Notes on a Minibinder for a Staphylococcal Phage Head Closure Protein

The target is a phage head closure protein from Staphylococcus, or possibly one domain of it. Proteins of this family sit where the phage head joins the tail. The binder is a minibinder of 63 residues. Every structure and every binding result below was computed by a model, and none was measured in a laboratory.

Target sequence: MAYHFNNKIKVIERVSDGPLPNSYKEKVIAEPWADIKTIRGNEYLGSGLTASENPVRFIIRYRDGITPKQRIKWKDLDFNIESVQNDNGKNETLTIFGKAYK

Starting design: SSAEERERERMRMYDELDKFHDKIMNNIGEVSREDVERFIAKYRDKLPAEMLDSLMEVYERYQ

Co-folded model of the target and the binder:
């Protein structure tokens, strides 16, 4: 079995919340089921991420509207999206490369 | 164009898979194997088999 979409995640985007500066709210873009994998050493060389940054791959069913300006919440962890890949250009799955925040 | 329409329909089908996954997880004990098989059969000729098989795996893990 190639896919294990067994982790629900939130993809969020900070958007302006009124006229005041620094007034933002989180907008939920999607709540897909994801296959979540850690990034191995050989994948670090191509990703621009380091092992100390605790990077993660989120694999979801294909959709539009997922961009690096967004973030992912999973359990109690927050992730910046570093890149989004249309796997093999097939419009079947996306791989989202994330870096954890504390 | 008709290519764009087919791609939008494919994305709607993926969204339906995520919704059915939600149904399985939110209604443990109420979704039957037959319900899952019927759902999968609906998309069998339209979506990758590996993607559809993932739903049966979820069902079997959490029933």
């Amino acid at each position: 079995m190639a896919y294990h979409f067994n982790n629900k995640i939130k993809v969020i985007e900070r958007v302006s919340d009124g006229p005041l500066p620094n007034s933002y709210k989180e907008k939920v873009i999607a709540e897909p089921w994801a296959d979540i994998k850690t990034i191995r050493g050989n994948e670090y060389l191509g990703s621009g991420l380091t092992a100390s940054e605790n990077p993660v791959r989120f694999i979801i069913r294909y959709r539009d509207g997922i961009t690096p300006k967004q973030r992912i919440k999973w359990k109690d962890l927050d992730f910046n999206i570093e890149s989004v890949q249309n796997d093999n250009g097939k419009n079947e799955t996306l791989t989202i490369f994330g870096k954890a925040y504390k | 164009s008709s290519a764009e329409e087919r791609e939008r329909e494919r994305m709607r089908m993926y969204d339906e898979l995520d919704k059915f996954h939600d149904k399985i997880m939110n209604n443990i004990g109420e979704v039957s194997r037959e319900d899952v098989e019927r759902f999968i059969a609906k998309y069998r000729d339209k979506l990758p088999a590996e993607m559809l098989d993932s739903l049966m795996e979820v069902y079997e893990r959490y029933q």

The starting design met the target with its first and third helices. Helix 1 ran past a mixed surface. Glu7, Arg10, Met11 and Tyr14 lay near the target's Tyr62, Arg63, Asp64, Asn91 and Glu92, while Leu17, Asp18, His21, Asp22 and Met25 lay near its Arg61, Trp33, Phe5 and Lys8. Helix 3 covered the start of the target chain: Glu50, Met51, Ser54 and Glu57 reached residues between Met1 and Phe5, and also Arg61. The patch is therefore part aromatic, part charged, with some exposed backbone. Each mutant below was built on the best design so far and compared with it.

The first mutant carried Met11 to Val, His21 to Ile and Ser54 to Gln. Met11 had packed against the target's Tyr62, Arg63 and Asp64. His21 had hydrogen-bonded to the backbone of Phe5 and packed on Phe5 and Trp33, and Ser54 had touched Tyr3 and hydrogen-bonded to Arg61. The mutant was predicted to bind much more weakly, and the model could not place it reliably, so there were no new contacts to read. Ile cannot make the hydrogen bond that His21 made, which may have contributed, but the three mutations cannot be separated.

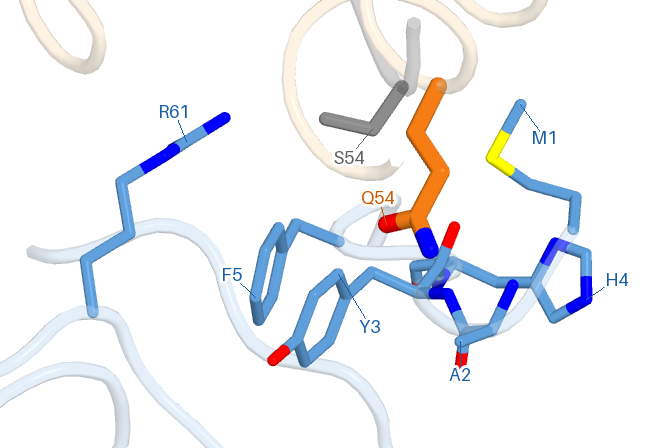
Close-up of Ser54 to Gln laid onto the earlier design's pose, with the old side chain in gray, the new one in orange and the target's Met1, Ala2, Tyr3, His4, Phe5 and Arg61 in blue. Here and below, any dashes link polar atoms that lie close in one sampled model; only those that persist from model to model count as bonds in the text.

The next mutation was Arg61 to Tyr, near the end of helix 3. The binder's Arg61 had made only slight contact with the target's Asn6. This mutation was predicted to destabilize the complex. Tyr61 found no lasting contact of its own. Glu50 gained packing on Met1 and a hydrogen bond to its backbone, while Met51 lost its packing on Tyr3. That loss may matter, but the contacts do not fully explain the result.

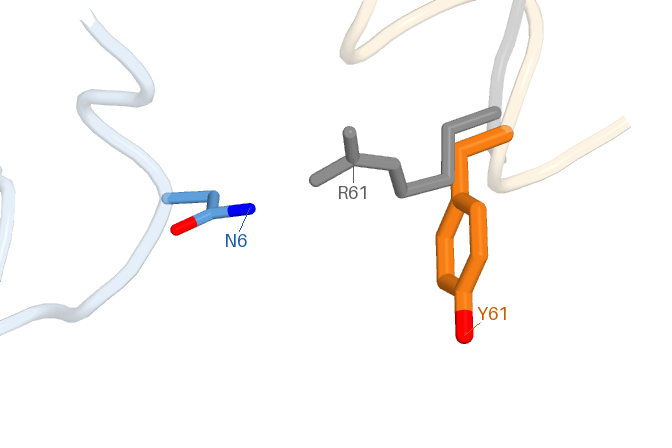
Close-up of Arg61 to Tyr beside the target's Asn6.

Then came Glu57 to Arg, also on helix 3. Glu57 had packed on the target's Met1 and hydrogen-bonded to His4. The mutant was predicted to bind more tightly, and Arg57 was carried forward. Its side chain now hydrogen-bonded to the backbone of Tyr3, as did that of Glu50, and Ser54 packed on Phe5. In exchange, Arg10 lost its salt bridge with Glu92, Tyr14 its hydrogen bond to the backbone of Asn91, and Ser54 its hydrogen bond to Arg61. A long, polar side chain probably suits the exposed backbone here.

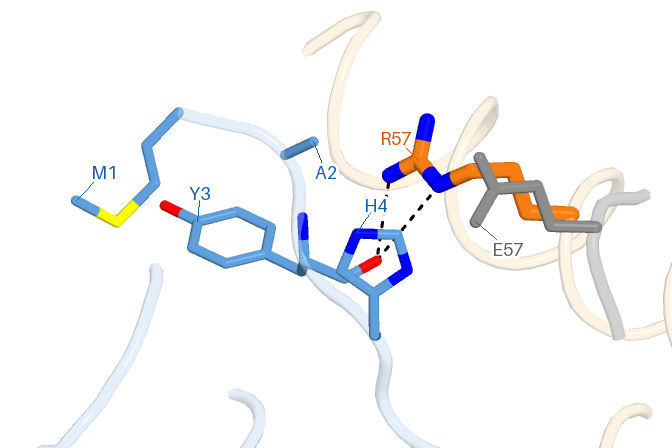
Close-up of Glu57 to Arg near the target's Met1, Ala2, Tyr3 and His4.

The same position was mutated again, Arg57 to Ala, putting at stake the hydrogen bond to the backbone of Tyr3. The mutant was predicted to bind more weakly than the best design so far, which kept Arg57. Ala57 made no lasting contact, and Glu50 lost its own hydrogen bond to Tyr3, although Ser54 regained one to Arg61. Ala has no polar group in its side chain, so it could not replace what Arg57 had offered.

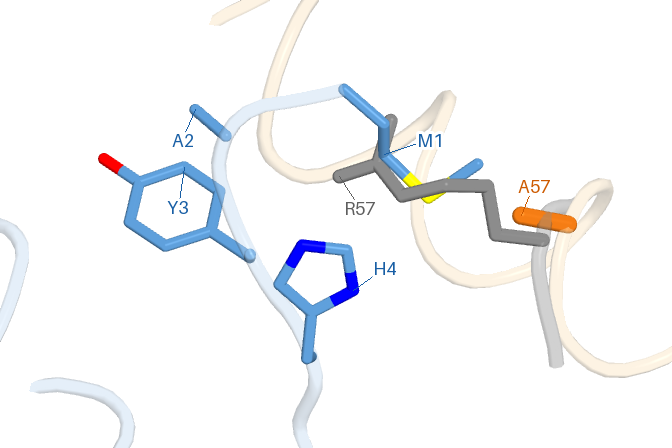
Close-up of Arg57 to Ala near the target's Met1, Ala2, Tyr3 and His4.

Two neighbors on helix 1 changed next: His21 to Phe and Asp22 to Glu. His21 hydrogen-bonded to the backbone of Phe5 and packed on Phe5 and Trp33. Asp22 formed a salt bridge with Lys8 and a hydrogen bond with Trp33. Together the mutations were predicted to destabilize the complex severely, with no dependable pose. Phe keeps the aromatic ring of His but not its hydrogen bonding, and Glu keeps the charge of Asp on a longer chain. Either difference could be to blame.

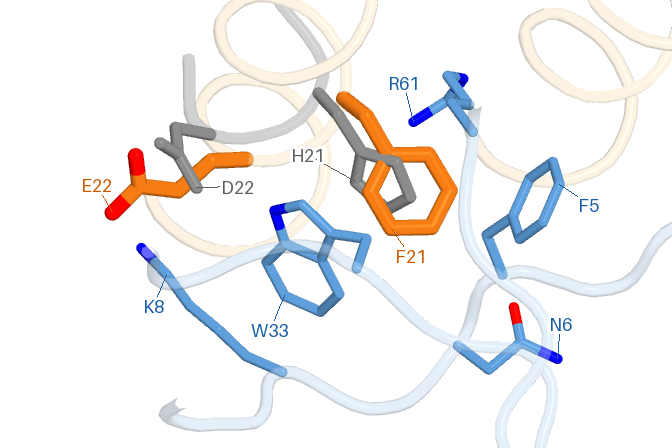
Close-up of His21 to Phe and Asp22 to Glu laid onto the earlier design's pose, with the target's Phe5, Asn6, Lys8, Trp33 and Arg61.

The following mutant combined Tyr14 to Phe with Arg57 to Tyr. Tyr14 packed on the target's Arg61, Tyr62 and Glu92, and Arg57 held the backbone of Tyr3. Predicted binding was far weaker, and again the binder had no trustworthy placement. Phe14 lacks the hydroxyl of Tyr, and Tyr57 lacks the positive charge of Arg. The pair does not show which mattered more.

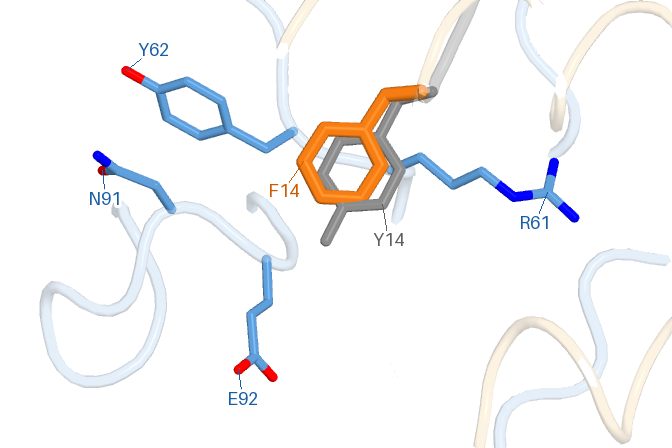
Close-up of Tyr14 to Phe laid onto the earlier design's pose, with the target's Arg61, Tyr62, Asn91 and Glu92.

Asp18 to Arg was a single mutation in the middle of helix 1, where Asp18 formed a salt bridge with the target's Arg61. The mutant was predicted to bind much more weakly, and its pose could not be trusted. The likely reason is charge: an attractive pair became two positive side chains facing the same region.

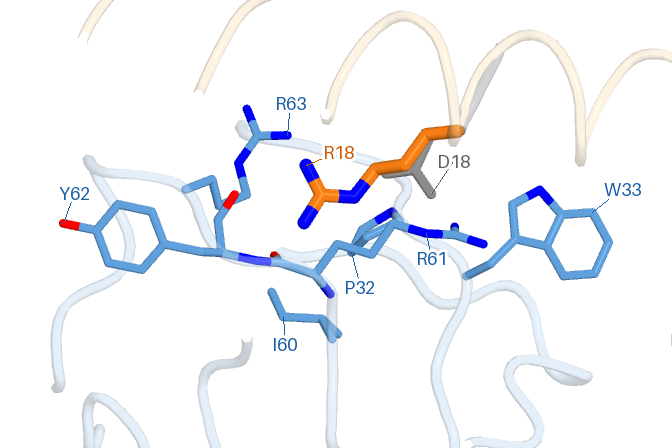
Close-up of Asp18 to Arg laid onto the earlier design's pose, with the target's Pro32, Trp33, Ile60, Arg61, Tyr62 and Arg63.

One turn of attention to the neighboring residue gave Leu17 to Pro. Leu17 packed on the target's Arg61. This mutation was predicted to destabilize the complex greatly, leaving no reliable pose. Proline fits poorly inside a helix, so the damage probably reached beyond one lost contact to the shape of helix 1 itself.

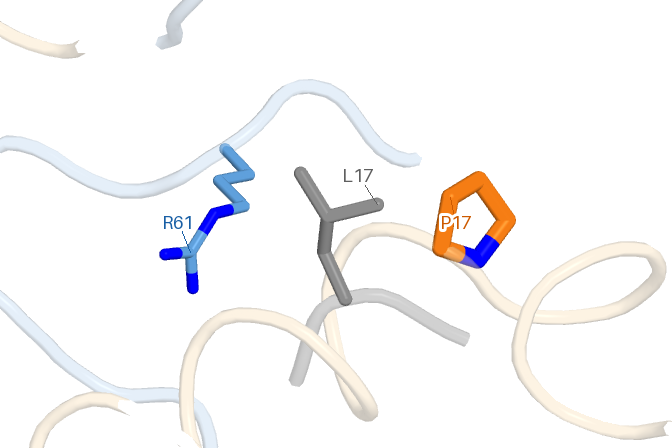
Close-up of Leu17 to Pro laid onto the earlier design's pose, with the target's Arg61.

Position 61 of the binder returned with Arg61 to Gln. Arg61 still only grazed the target's Asn6. Predicted binding was essentially unchanged, and the best design so far kept Arg61. Gln61 did form a hydrogen bond with Asn6, and Arg10 regained its salt bridge with Glu92. Added contacts in a model do not always bring a predicted gain, and nothing here explains why these did not.

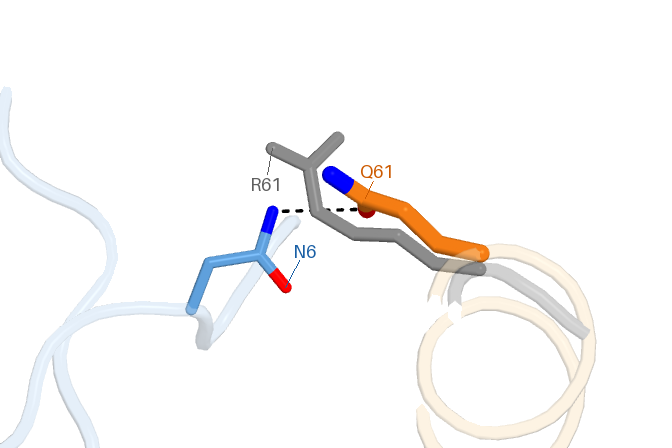
Close-up of Arg61 to Gln beside the target's Asn6.

The next mutant carried Met11 to Leu, Val58 to His and Arg61 to Glu. Met11 packed on the target's Tyr62, Arg63 and Asp64, Val58 lightly touched Phe5 and Asn6, and Arg61 touched Asn6 just as lightly. The mutant was predicted to bind more tightly, and all three mutations were carried forward. Leu11 kept the contacts of Met11, and Glu61 only grazed His4. His58 packed on His4 and Phe5 and hydrogen-bonded to the backbone of Phe5. Elsewhere, Arg10 packed on Tyr62, Asp18 gained a salt bridge with Arg63, and Ser54 hydrogen-bonded to Arg61. His58, aromatic and polar, may suit this surface, but the gain belongs to the trio.

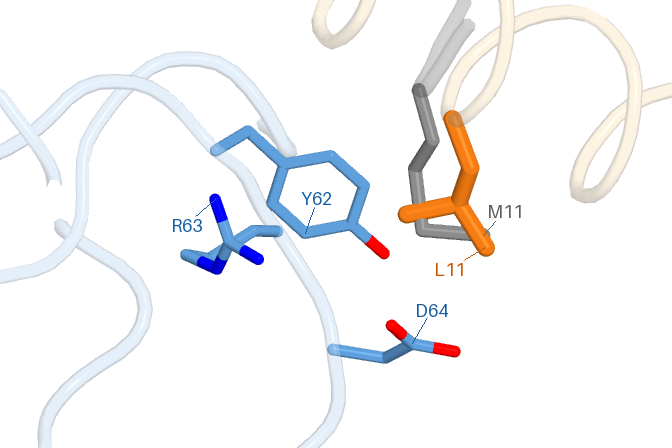
Close-up of Met11 to Leu near the target's Tyr62, Arg63 and Asp64.

Glu7 to Ala, Tyr14 to Leu and Arg57 to Glu were then combined. Glu7 hydrogen-bonded to and packed on the target's Tyr62. Tyr14 packed on Arg61, Tyr62 and Glu92, and Arg57 hydrogen-bonded to the backbone of Tyr3 and packed on His4. The mutant was predicted to bind more weakly. Ala7 and Glu57 made no lasting contacts, and Leu14 kept only Tyr62. Arg10 lost its packing on Tyr62, Glu50 its hydrogen bond to Tyr3, and Met51 its packing on Phe5. Swapping polar side chains for nonpolar ones at 7 and 14 may have hurt, as may the reversed charge at 57.

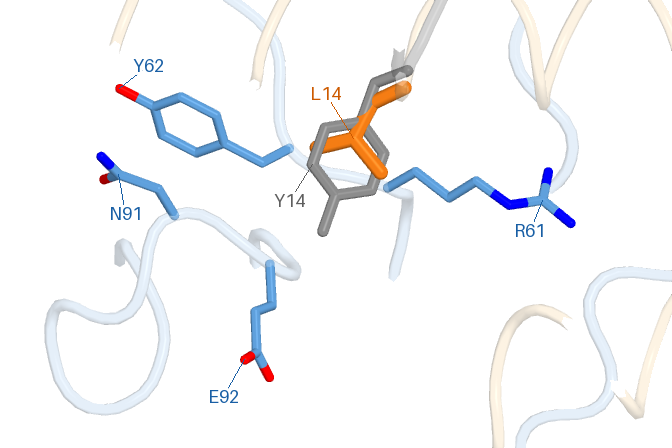
Close-up of Tyr14 to Leu near the target's Arg61, Tyr62, Asn91 and Glu92.

Another mutant paired Asn26 to Glu, late in helix 1, with Met51 to Leu on helix 3. Asn26 had no lasting contact, while Met51 packed on the target's Tyr3, Phe5, Arg61 and Thr93. Together they were predicted to stabilize the complex, and both were carried forward. Leu51 packed on Tyr3, Phe5, Glu92 and Thr93, and Glu26 came just within reach of Lys8. His58 now packed on Asn6 and Trp33, and Glu61 hydrogen-bonded to Asn6. Arg10 lost Tyr62, and Tyr14 lost its packing on Arg61 and Glu92. Opposite charges at Glu26 and Lys8 may have helped, though the share of each mutation is unknown.

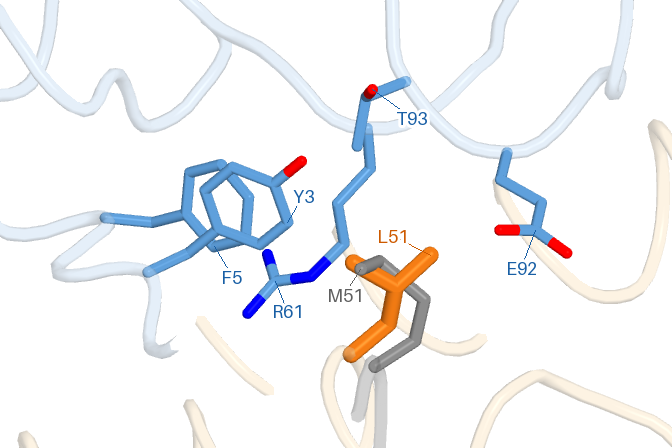
Close-up of Met51 to Leu near the target's Tyr3, Phe5, Arg61, Glu92 and Thr93.

Three helix 1 mutations followed: Leu11 to Met, Tyr14 to Phe and Asp18 to Glu. Leu11 packed on the target's Tyr62, Arg63 and Asp64. Tyr14 packed on Tyr62 and hydrogen-bonded to the backbone of Asn91, and Asp18 formed salt bridges with Arg61 and Arg63. The mutant was predicted to bind more weakly. Met11 lost Arg63. Phe14 packed on Tyr62 and Glu92 but, without a hydroxyl, lost the hydrogen bond. Glu18 kept Arg61, lost Arg63, and gained packing on Pro32 and a hydrogen bond to the backbone of Trp33. On helix 3, Leu51 lost Glu92, and Arg57 exchanged His4 for Ala2.

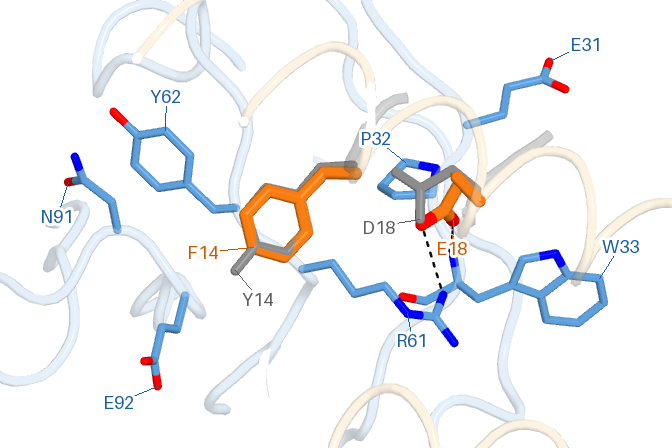
Close-up of Tyr14 to Phe and Asp18 to Glu near the target's Glu31, Pro32, Trp33, Arg61, Tyr62, Asn91 and Glu92.

Leu55 to Arg changed a helix 3 residue that only brushed the target's Arg61. It was predicted to weaken binding greatly, and the whole pose shifted. Arg55 lightly touched Phe5. Glu7 lost its hydrogen bond to Tyr62 and ended up near Asp64, which has the same charge, and Leu11 lost Tyr62 and Arg63. Tyr14 gained packing on Arg61, and Met25 on Asn6. A large, charged side chain is probably a poor replacement for a nonpolar one at this spot.

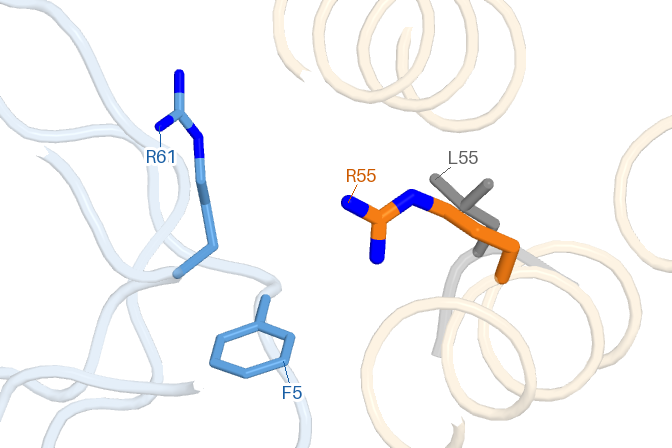
Close-up of Leu55 to Arg near the target's Phe5 and Arg61.

The next combination was Leu11 to Met, Glu50 to Met and Glu61 to Val. Leu11 packed on the target's Tyr62, Arg63 and Asp64. Glu50 packed on Met1, Ala2 and Tyr3 and hydrogen-bonded to the backbone of Tyr3, and Glu61 hydrogen-bonded to Asn6. Predicted binding fell sharply. Met11 lost Arg63, Met50 kept only Tyr3, and Val61 made no lasting contact. His58 gained contacts with His4 and Phe5, but Glu7 lost Tyr62, Leu51 lost Thr93 and Arg57 lost His4. Replacing two acidic side chains with nonpolar ones removed their hydrogen bonds, a likely part of the cost.

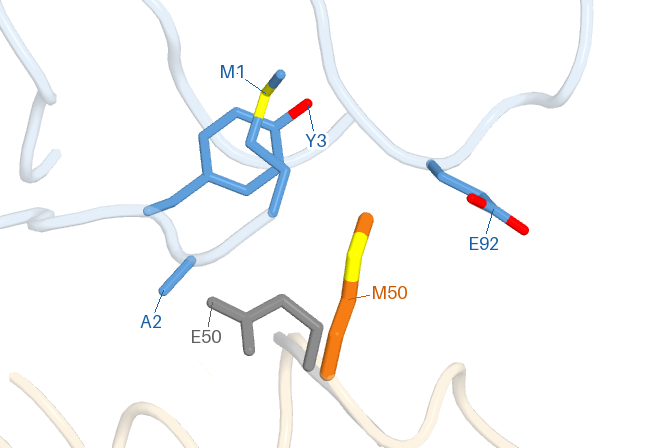
Close-up of Glu50 to Met near the target's Met1, Ala2, Tyr3 and Glu92.

Glu50 to Leu, Leu55 to Asp and Glu61 to Arg were tried together. Glu50 and Glu61 had the roles just described, and Leu55 only brushed the target's Arg61. The complex was predicted to be strongly destabilized. Leu50 kept only Tyr3, Asp55 grazed His4, Phe5 and Asn6, and Arg61 held nothing steadily. Glu7 lost Tyr62, and Leu11 lost Arg63 and Asp64. New contacts appeared too: Tyr14 packed on Arg61, Asp18 packed on Trp33, and the backbone of Leu51 hydrogen-bonded to Arg61. Losing the polar end of Glu50 may have hurt, but no single mutation can be blamed.

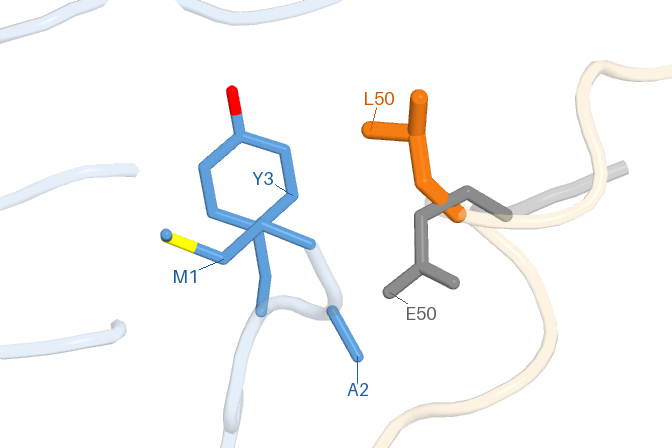
Close-up of Glu50 to Leu near the target's Met1, Ala2 and Tyr3.

Glu7 to Phe was a single mutation near the start of helix 1, where Glu7 hydrogen-bonded to the target's Tyr62. The mutant was predicted to bind much more weakly. Phe7 only skimmed Asp64. Farther away, Asp18 lost its salt bridge with Arg63, Leu51 lost Thr93 and Arg57 lost His4. Phe has no polar group to replace the hydrogen bond of Glu7, which probably accounts for part of the loss.

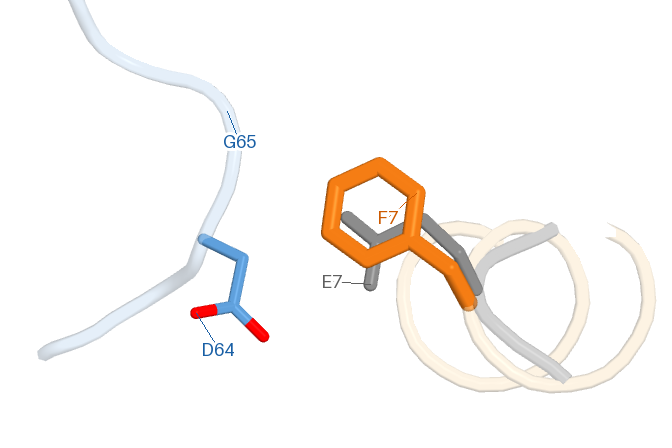
Close-up of Glu7 to Phe, the old binder laid onto the new pose, with the target's Asp64 and Gly65.

The best design overall was therefore the one carrying Met11 to Leu, Asn26 to Glu, Met51 to Leu, Glu57 to Arg, Val58 to His and Arg61 to Glu. It was predicted to bind far more tightly than the starting design.

Final design: SSAEERERERLRMYDELDKFHDKIMENIGEVSREDVERFIAKYRDKLPAELLDSLMRHYEEYQ

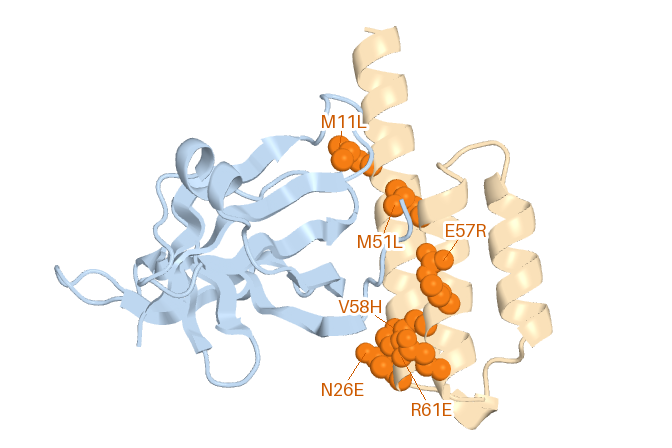
The whole final complex, with the target in pale blue, the binder in pale orange and the side chains that differ from the start as orange spheres.

What does this target want from a binder? The predictions favor an acidic side chain at position 18, facing the target's Arg61 and Arg63. Arg there was costly by itself, while Glu was tested only in company. Asp22, facing Lys8, fits the same pattern, with less certainty. They also favor Glu at 7, where Phe alone was costly, and Arg at 57, where Ala alone was worse and Tyr and Glu lost in combinations.

Leu17 should stay in an unbroken helix, so proline is to be avoided there. Leu55 should stay nonpolar: Arg alone was costly, and Asp was part of a losing group. Leu at 11 and 51 fits the nonpolar packing, though its advantage over Met was never isolated. His21, Tyr14 and Glu50 combine packing with hydrogen bonds, and every mutant that replaced one of them was predicted to be worse, always alongside other mutations. His58 looks favorable with the same caution. Position 61 is more tolerant, since Gln matched Arg, but Tyr was worse, and Glu is the choice in the best design.

In general, the predictions favor acids facing the target's basic residues, polar side chains that can reach its exposed backbone, and nonpolar or aromatic packing between them. They disfavor like charges placed together and nonpolar replacements for side chains that hydrogen-bond.